# Heavy- and light-chain substitutions in an Fv against a DUF2190 family protein

The target is a DUF2190 family protein from Aurantimonadaceae, and the sequence used may be one domain of it.

Target sequence: MRDFSRDIKAEQALAPAIRVGSATGGGVDRLGFEALTFAIHAGDWTDGTHTVSADHSDDGTTWESIPADQIIGAFPVVSAVGAENTITMVGYIGDRRYVRAKSTVTGSPVTGAAIGISVLLGRAHSRPVAA

Starting antibody Fv, heavy chain (H:) and light chain (L:): VH: QVQLQQSGAELVKPGASVKLSCKASGYDFTKFGMYWVKQRPGQGLEWIGEIYPDRDKTNFNEKFKSKATLTVDKSSSTAYMQLSSLTSEDSAVYYCTRLAVPSYWGQGTLVTVSA VL: DIQMTQSPASLSVSVGETVTITCRASENVGDQLAWYQQKQGKSPQLLVYAADDLADGVPSRFSGSGSGTQYSLKINSLQSEDFGSYYCQHDLKGSITFGGGTKLEIK

Predicted structure:
Amino acid sequence: MRDFSRDIKAEQALAPAIRVGSATGGGVDRLGFEALTFAIHAGDWTDGTHTVSADHSDDGTTWESIPADQIIGAFPVVSAVGAENTITMVGYIGDRRYVRAKSTVTGSPVTGAAIGISVLLGRAHSRPVAA
Amino acid sequence: QVQLQQSGAELVKPGASVKLSCKASGYDFTKFGMYWVKQRPGQGLEWIGEIYPDRDKTNFNEKFKSKATLTVDKSSSTAYMQLSSLTSEDSAVYYCTRLAVPSYWGQGTLVTVSA
Amino acid sequence: DIQMTQSPASLSVSVGETVTITCRASENVGDQLAWYQQKQGKSPQLLVYAADDLADGVPSRFSGSGSGTQYSLKINSLQSEDFGSYYCQHDLKGSITFGGGTKLEIK
């Protein structure tokens, strides 16, 4: 197979934006999928500290921070030139139905940073994955 | 362990200048901004300004732009704040802090301006 | 700049009581609101960030709430180690402003 676009579903977890303030994404429902990965895209950084994290939920309304032992990799902190223009992949090995991504901003940036986050869902129970 | 170790207390005369230091350890100093906060005795907290070491960029509370100068020495992982033209209004505890999540604060430096 | 009005300025309460401290901003600060605790003679410590997220290691008896211009810190079942000063703080629009503080005294 030379393509896997039909094997995964991408959801926007946190819309791409130039951020000077904190934002919390909408819940992403993993129903029908066995695998879940966050893809964090950092664009240009100028100022502020941008801390990426995620929550999980059984019902989509009551949220808890994802424990560190349920992630693969580390969520990035974007607060220096070396962190800009990167993509970071973070796996979720927990069993909760819903996840959401967050970007917490401290230090009161004037210009901020470009941050966007997708959730990639794989190992679908039915294939090909519906659009 | 992240630590911010500040320089010792200062007793200075009106009109003088003082340079306070904040030595960081336990993390990459160039990856985070360093912030300075003033607290007068029995009063609340005031933000002074911030410096981003790897970009050599500063932002200031307008109230403190002419009072404070922020610099860093990347080789020693140390941030500095110089306060100029000291008056009794400058007598306070000064904190350095990495205002992030989690946040880390130095222990504070007492500056006393006395004739 | 955004003004932060914190109330009450001081409060005397007994162990086991529930305390609510409020913070009003002069304009919408969204999720750019934090709460700090400062014990006598110590540096401030972060309790709550992003209005309602509890910092690591902070007991669950603390909670933050609010949105827009009005925010609260609640302490359920107050403990003797909770006395000290509490500050709200925003970091929006290129500035960082703290509330005037609430001194919490335990009797």
């Amino acid at each position: 197979m030379r393509d896997f676009s039909r094997d995964i579903k991408a959801e926007q977890a946190l819309a791409p934006a130039i951020r000077v303030g904190s934002a919390t994404g909408g819940g992403v429902d993993r129903l029908g999928f066995e695998a879940l990965t966050f893809a964090i895209h950092a664009g240009d950084w100028t100022d502020g500290t941008h801390t990426v994290s995620a929550d999980h939920s059984d019902d989509g309304t009551t949220w808890e921070s994802i424990p560190a032992d349920q992630i693969i990799g580390a969520f990035p902190v974007v607060s220096a030139v070396g962190a800009e223009n990167t993509i970071t992949m973070v796996g979720y090995i927990g069993d909760r139905r819903y996840v959401r991504a967050k970007s917490t901003v401290t230090g009161s940036p004037v210009t901020g940073a470009a941050i966007g986050i997708s959730v990639l869902l794989g190992r679908a129970h039915s294939r090909p994955v519906a659009a | 362990q992240v630590q911010l170790q500040q320089s010792g207390a200062e007793l200075v005369k009106p009109g003088a200048s003082v340079k306070l230091s904040c030595k960081a350890s336990g993390y990459d100093f160039t990856k985070f901004g360093m912030y300075w906060v003033k607290q007068r005795p029995g009063q609340g907290l005031e933000w002074i300004g911030e410096i981003y070491p790897d970009r050599d960029k500063t932002n200031f509370n307008e109230k403190f732009k002419s009072k404070a100068t922020l610099t860093v020495d990347k080789s020693s992982s140390t941030a500095y704040m110089q306060l100029s033209s000291l008056t009794s209004e400058d007598s306070a505890v000064y904190y350095c802090t990495r205002l992030a999540v989690p946040s880390y604060w130095g222990q504070g430096t007492l500056v006393t301006v006395s004739a | 700049d955004i003004q932060m009005t914190q109330s009450p300025a001081s409060l005397s309460v007994s162990v086991g009581e529930t305390v609510t401290i409020t913070c009003r901003a002069s304009e919408n600060v969204g999720d750019q609101l934090a709460w700090y605790q400062q014990k006598q003679g110590k540096s401030p410590q972060l309790l709550v960030y992003a209005a309602d997220d509890l910092a690591d290691g902070v007991p669950s008896r603390f909670s933050g709430s609010g949105s827009g211009t009005q925010y609260s810190l609640k302490i359920n079942s107050l403990q003797s180690e909770d006395f000290g000063s509490y500050y709200c703080q925003h970091d929006l629009k290129g500035s960082i402003t703290f509330g005037g503080g609430t001194k919490l005294e335990i009797k």

All structures and binding effects described here are computed, and none has been measured. Residues are numbered sequentially along each chain as shown, not by an antibody numbering scheme.

## CDR-H1, CDR-L1 and CDR-H2

Trial 1 makes one substitution in the starting design, H:Lys31 to Pro in CDR-H1, and it is expected to hurt binding. In the starting design, the backbone of H:Lys31 hydrogen-bonds to target Ser79. The model cannot place H:Pro31 reliably, so that contact can no longer be counted on. Proline restricts the chain and lacks the backbone N–H of other residues, which probably suits a backbone contact poorly. The starting design remains the current lead.

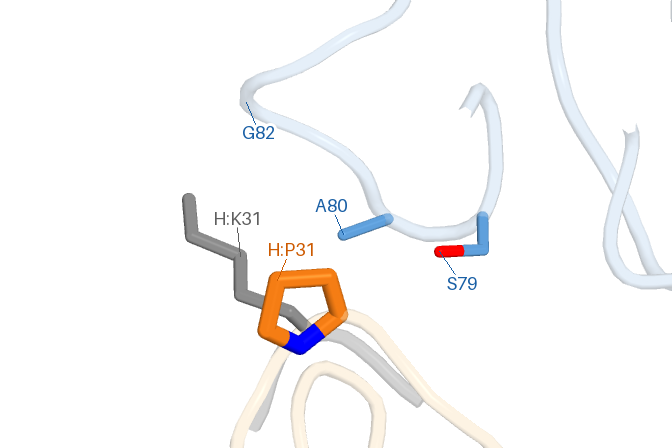
H:Lys31 to Pro in close-up, with the old side chain in gray, the new one in orange, and target Ser79, Ala80 and Gly82 in blue. Dashes in these pictures mark polar contacts in a single prediction; the text counts only contacts that most of the models share.

Trial 2 combines H:Ala100 to Ser in CDR-H3 with L:Asp31 to Leu in CDR-L1, and the pair is predicted to bind far better. At H:100 little changes: alanine and serine alike make only slight contact with target Thr49 and Thr106. At L:31, aspartate grazes target Ser22 and Thr24, whereas leucine packs against Ser22 and Ala23. The larger nonpolar side chain may account for some of the gain, but the two substitutions are not tested apart. Elsewhere, H:Asp54 gains packing on target Trp45, while L:Asp91 loses packing on Thr106. This double variant becomes the current lead.

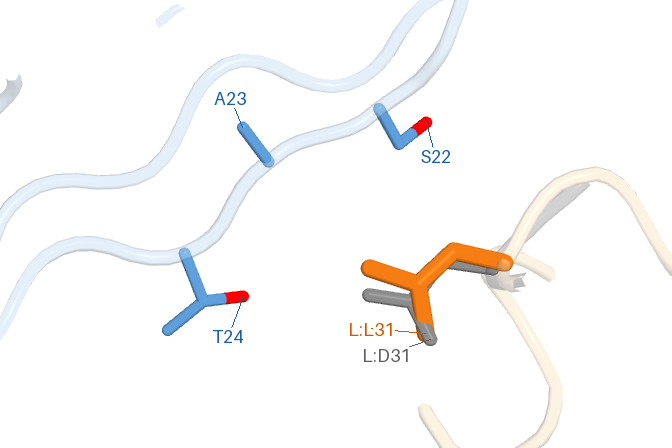
L:Asp31 to Leu in close-up, with target Ser22, Ala23 and Thr24.

Trial 3 changes H:Asp54 to Tyr in CDR-H2 and L:Leu31 to Thr in CDR-L1, and its predicted effect is negative. H:Asp54 packs on target Trp45 and Ala80, and its side chain hydrogen-bonds to the backbone of Val81. The tyrosine keeps only packing, on Val81. At L:31, the leucine's packing on Ser22 and Ala23 gives way to a hydrogen bond from the threonine side chain to the backbone of Ser22. Tyrosine is much bulkier than aspartate and threonine is less greasy than leucine, so either change could contribute. The current lead stays as it was.

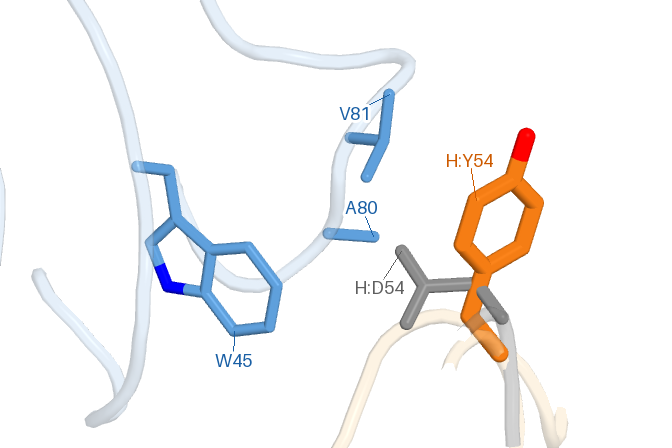
H:Asp54 to Tyr in close-up, with target Trp45, Ala80 and Val81.

Trial 4 tests H:Lys57 to Val in CDR-H2 on its own, and the variant is predicted to bind worse. The lysine makes light contact with target Thr46 and Asp47; the valine has no lasting contact with the target. H:Asp54 also loses its packing on Trp45. A likely reason is charge: lysine is positive and sits near the negative Asp47, while valine is neutral. The current lead is retained.

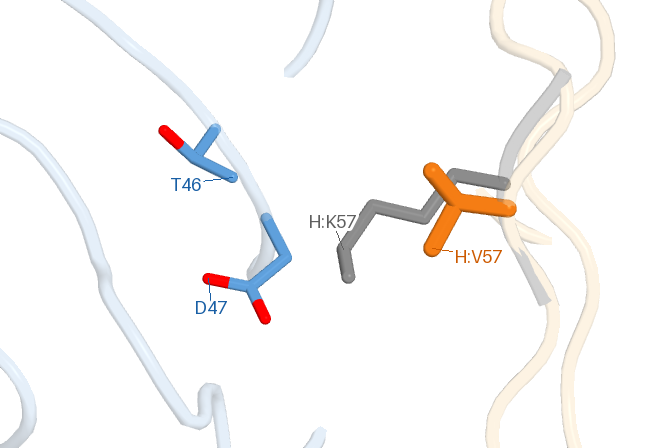
H:Lys57 to Val in close-up, with target Thr46 and Asp47.

## CDR-L3, with further changes in CDR-H1, CDR-H2 and CDR-L1

Trial 5 replaces L:Asp91 with Glu in CDR-L3, and the predicted effect is close to nil. Both side chains hydrogen-bond to the backbone of target Gly107 and pack on Ser108. Glutamate adds packing on Thr106 but loses the backbone hydrogen bond to Ser108, and H:Asp54 again loses its packing on Trp45. The two residues carry the same charge and differ by one carbon, which fits the small effect. The aspartate is kept in the current lead.

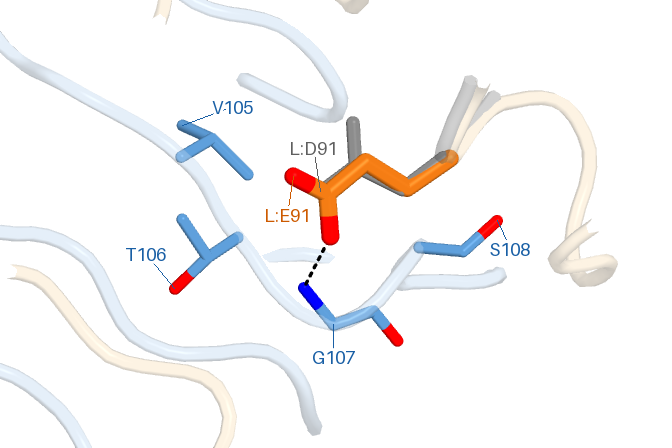
L:Asp91 to Glu in close-up, with target Val105, Thr106, Gly107 and Ser108.

Trial 6 brings in two serines, H:Lys31 to Ser in CDR-H1 and H:Asp54 to Ser in CDR-H2, and together they are expected to help. H:Ser31 keeps the backbone hydrogen bond to target Ser79 but gives up the lysine's packing on Ala80. H:Ser54 keeps the side-chain hydrogen bond to the backbone of Val81 and packs on Ala80 and Val81, no longer on Trp45. L:Ile96 loses packing on Ser108. Serine is evidently small and polar enough to preserve both hydrogen bonds, but the contacts do not show why the pair should be better, or which serine matters more. Both enter the current lead.

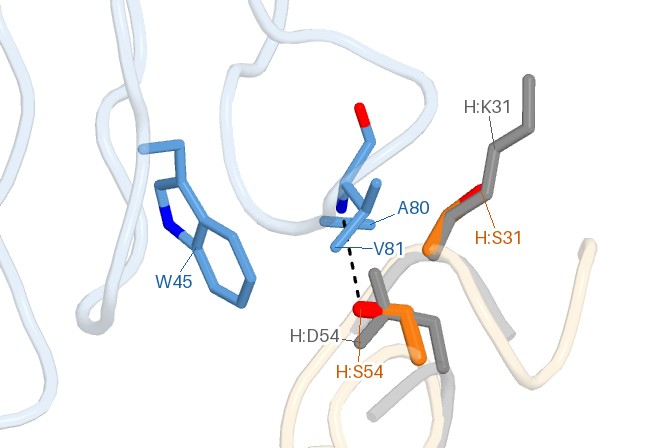
H:Asp54 to Ser and H:Lys31 to Ser in close-up, with target Trp45, Ala80 and Val81.

Trial 7 pairs H:Tyr52 to Glu in CDR-H2 with L:Gly94 to Asp in CDR-L3, and the variant is predicted to bind far worse. H:Tyr52 packs on target Trp45, Asp47 and Gly48, and its side chain hydrogen-bonds to the backbone of Gly48. L:Gly94 makes a backbone hydrogen bond to Ser108. Neither replacement can be placed dependably. At H:52, glutamate would give up an aromatic ring and put a negative charge near Asp47, a plausible source of harm, though the share due to L:Asp94 is unknown. The current lead is unchanged.

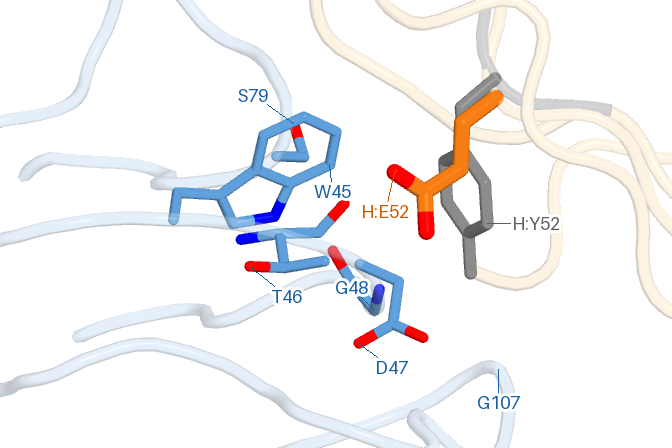
H:Tyr52 to Glu in close-up, the variant laid onto the earlier design's pose, with target Trp45, Thr46, Asp47, Gly48, Ser79 and Gly107.

Trial 8 alters two neighbours in CDR-L1, L:Leu31 to Asp and L:Gln32 to Asn, and is predicted to bind worse. The leucine's packing on target Ser22 is replaced by a hydrogen bond from the aspartate to Thr24. L:Gln32 hydrogen-bonds through its side chain to the backbones of Ser22 and Val105 and to the Ser22 side chain; asparagine keeps the Ser22 bonds but loses the one to Val105. Asparagine is one carbon shorter, which may explain that loss. L:Asp91 and L:Leu92 also lose backbone hydrogen bonds to Ser108, while L:Ile96 gains packing there. The current lead holds.

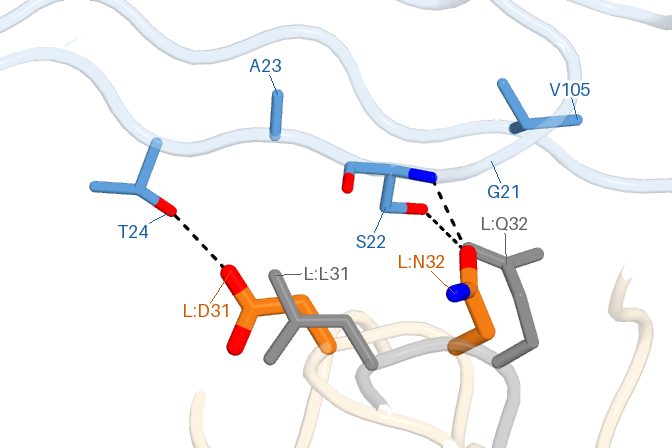
L:Gln32 to Asn and L:Leu31 to Asp in close-up, with target Gly21, Ser22, Ala23, Thr24 and Val105.

Trial 9 returns to CDR-L3 with L:Asp91 to Leu alone, and the predicted effect is negative. The aspartate's hydrogen bonds to target Gly107 and Ser108 disappear, leaving the leucine in slight contact with Val105, Thr106 and Gly107. L:Gln32 loses its bond to Val105, and L:Leu92 its bond to Ser108. H:Trp47 and H:Glu50 gain contacts with Ser108, evidently without making up the difference. A leucine side chain cannot form hydrogen bonds, which probably matters here. The current lead keeps the aspartate.

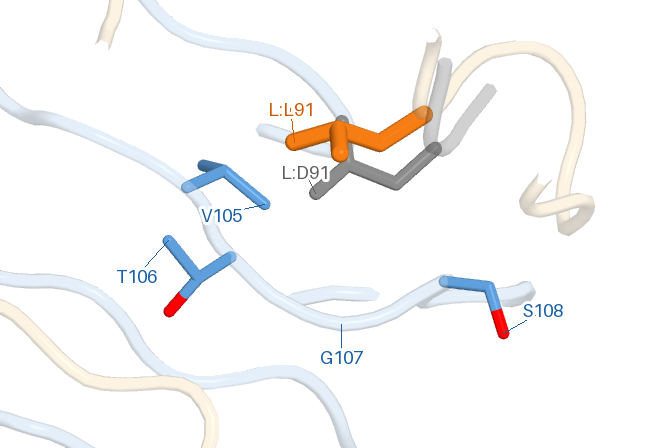
L:Asp91 to Leu in close-up, with target Val105, Thr106, Gly107 and Ser108.

## CDR-H1 and CDR-H3, with CDR-H2 revisited

Trial 10 joins three heavy-chain substitutions, H:Phe32 to Tyr and H:Met34 to Ile in CDR-H1 and H:Leu99 to Ile in CDR-H3, and the set is predicted to bind better. At H:32 both aromatic residues pack on target Thr49 and Val77, and at H:34 neither residue holds a lasting contact. The visible change is at H:99: leucine's backbone hydrogen bond to Thr106 is replaced by one from isoleucine to Thr49, with new packing on Thr106 and Gly107. Around it, H:Glu50, L:Leu31 and L:Ile96 gain packing, while H:Tyr35 and H:Lys57 lose some. The altered contacts at H:99 may contribute, but no variant separates the three. All three join the current lead.

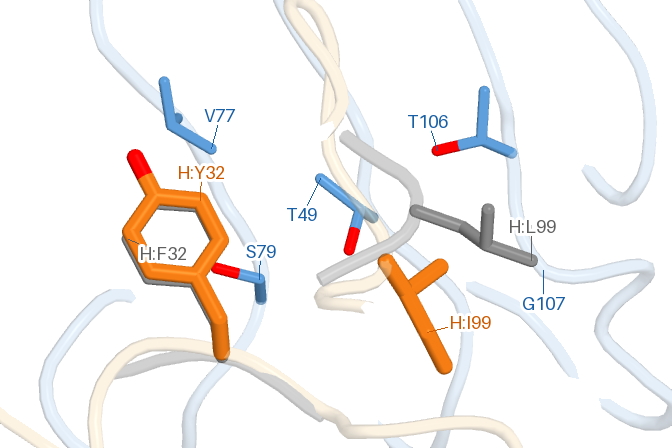
H:Phe32 to Tyr and H:Leu99 to Ile in close-up, with target Thr49, Val77, Ser79, Thr106 and Gly107.

Trial 11 swaps like for like at two positions, H:Lys57 to Arg in CDR-H2 and L:Asp91 to Glu in CDR-L3, and predicted binding hardly moves. Lysine and arginine both pack on target Thr46 and form a salt bridge with Asp47. In this lead L:Asp91 only grazes the target, whereas glutamate packs on Thr106 and hydrogen-bonds to the backbone of Gly107. Keeping the charge at both positions probably explains the similarity, although the added glutamate contacts bring no clear benefit. Neither substitution is carried forward.

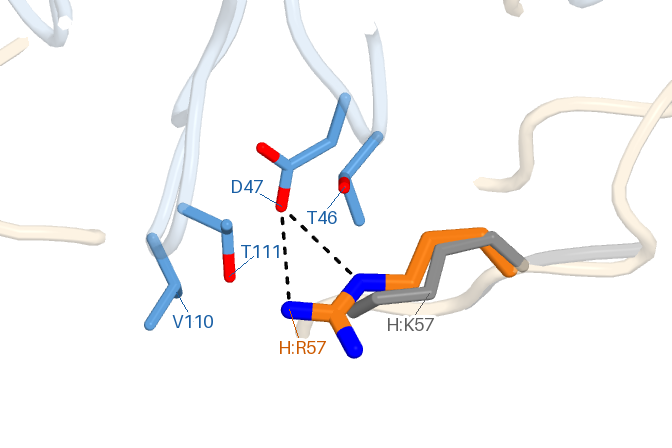
H:Lys57 to Arg in close-up, with target Thr46, Asp47, Val110 and Thr111.

Trial 12 changes only H:Pro102 to Glu, near the end of CDR-H3, and the substitution is expected to help. Neither residue has a lasting contact with the target. The differences lie elsewhere: H:Lys57 packs on target Asp47, H:Val101 packs on Thr51, and L:Gly94 forms a backbone-to-backbone hydrogen bond with Pro109. The effect may therefore be indirect, but the contacts do not establish how. H:Glu102 enters the current lead.

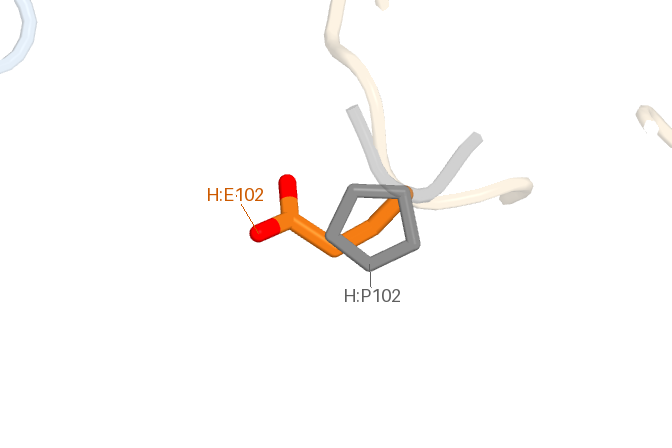
H:Pro102 to Glu in close-up, where no target residue is close enough to be drawn.

## The CDR-L3 tip and its neighbours

Trial 13 substitutes L:Lys93 with Gln in CDR-L3, and predicted binding stays about the same. The lysine lightly touches target Val20, Ser108 and Pro109; the glutamine touches only Ser108. The backbone bond between L:Gly94 and Pro109 is also lost. As the lysine's contacts are slight to begin with, its positive charge seems to count for little. The current lead does not change.

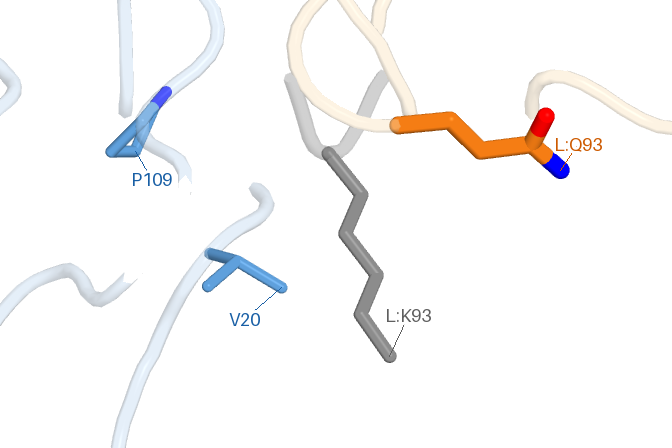
L:Lys93 to Gln in close-up, with target Val20 and Pro109.

Trial 14 enlarges two side chains, H:Val101 to Leu in CDR-H3 and L:Gly94 to Ala in CDR-L3, with no appreciable predicted effect. H:Leu101 keeps the packing on target Thr51 and extends it to Thr104 and Thr106. L:Ala94 keeps the backbone hydrogen bond to Ser108 and packs on Val110, but loses the backbone bond with Pro109. L:Gln32 also loses its bond to Val105, while H:Tyr32 gains packing on Ser79. These gains and losses may roughly cancel. The current lead stands.

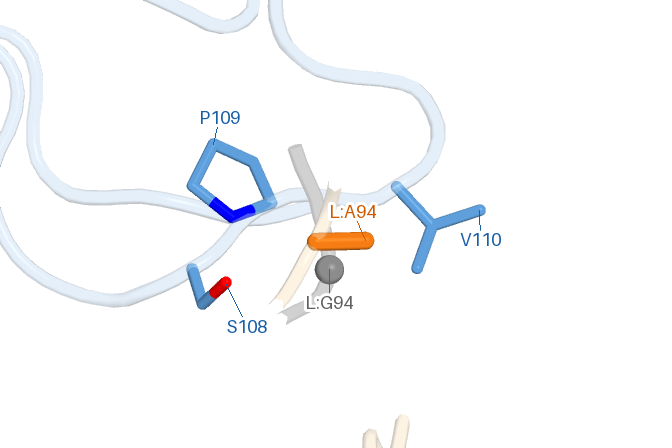
L:Gly94 to Ala in close-up, with target Ser108, Pro109 and Val110.

Trial 15 combines L:Gln32 to Leu in CDR-L1 with L:Lys93 to Tyr in CDR-L3, and it is predicted to bind far worse. L:Gln32 makes hydrogen bonds to target Ser22 and Val105 and packs on Gly21 and Ser22; L:Lys93 makes only slight contacts. Neither new residue is placed reliably. Leucine cannot replace the glutamine's hydrogen bonds, a likely part of the loss, but the bulky tyrosine may also contribute. The current lead is kept.

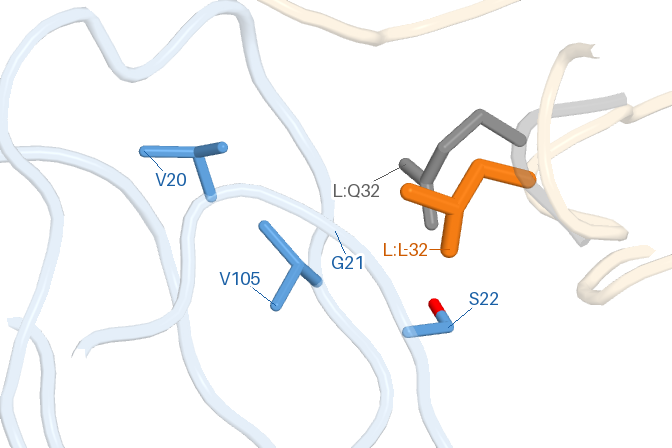
L:Gln32 to Leu in close-up, the variant laid onto the earlier design's pose, with target Val20, Gly21, Ser22 and Val105.

## The resulting Fv

The best design overall is the lead set in trial 12, predicted to bind far better than the starting design. It carries H:Ser31, H:Tyr32, H:Ile34, H:Ser54, H:Ile99, H:Ser100, H:Glu102 and L:Leu31.

Final design, heavy and light chains: VH: QVQLQQSGAELVKPGASVKLSCKASGYDFTSYGIYWVKQRPGQGLEWIGEIYPSRDKTNFNEKFKSKATLTVDKSSSTAYMQLSSLTSEDSAVYYCTRISVESYWGQGTLVTVSA VL: DIQMTQSPASLSVSVGETVTITCRASENVGLQLAWYQQKQGKSPQLLVYAADDLADGVPSRFSGSGSGTQYSLKINSLQSEDFGSYYCQHDLKGSITFGGGTKLEIK

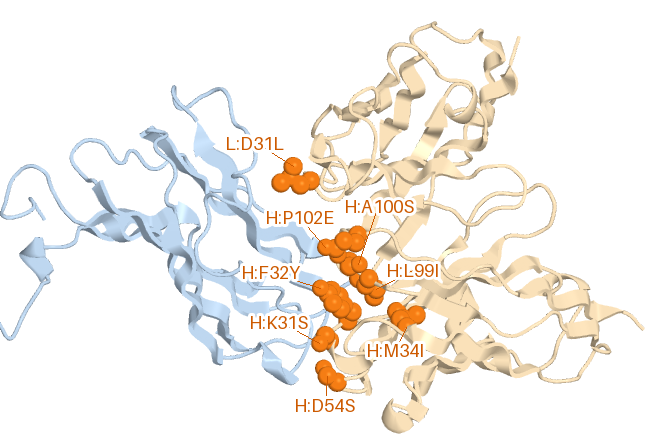
The whole final complex, with the target in pale blue, the binder in pale orange, and the side chains that differ from the starting design as orange spheres.

## What this target wants from a binder

On the heavy chain, the predictions favor a positive residue at H:57, facing target Asp47: lysine and arginine look interchangeable, and valine alone is worse. At H:54 a small polar side chain that can reach the Val81 backbone seems to fit, while tyrosine appears only in a losing pair. H:31 works through its backbone, so proline is best avoided there. Tyrosine at H:52 looks valuable beside Trp45 and Gly48, although its replacement by glutamate was tested only alongside another change. Isoleucine at H:99 is favored only as part of a triple substitution. Glutamate at H:102 helps on its own, for reasons the contacts leave open.

On the light chain, the predictions favor leucine at L:31, against target Ser22 and Ala23, and glutamine at L:32, bonded to Ser22 and Val105. Their alternatives fared worse, but always in company with other changes. An acidic residue suits L:91, where leucine alone is worse. L:93 tolerates the loss of its charge, though tyrosine there belongs to a far worse pair. Glycine or alanine appears acceptable at L:94, and aspartate is a doubtful choice.

Two salt bridges in the final model, H:Arg55 with target Glu84 and L:Asp53 with target Lys102, were never varied. Keeping them is a reasonable default rather than a tested lesson.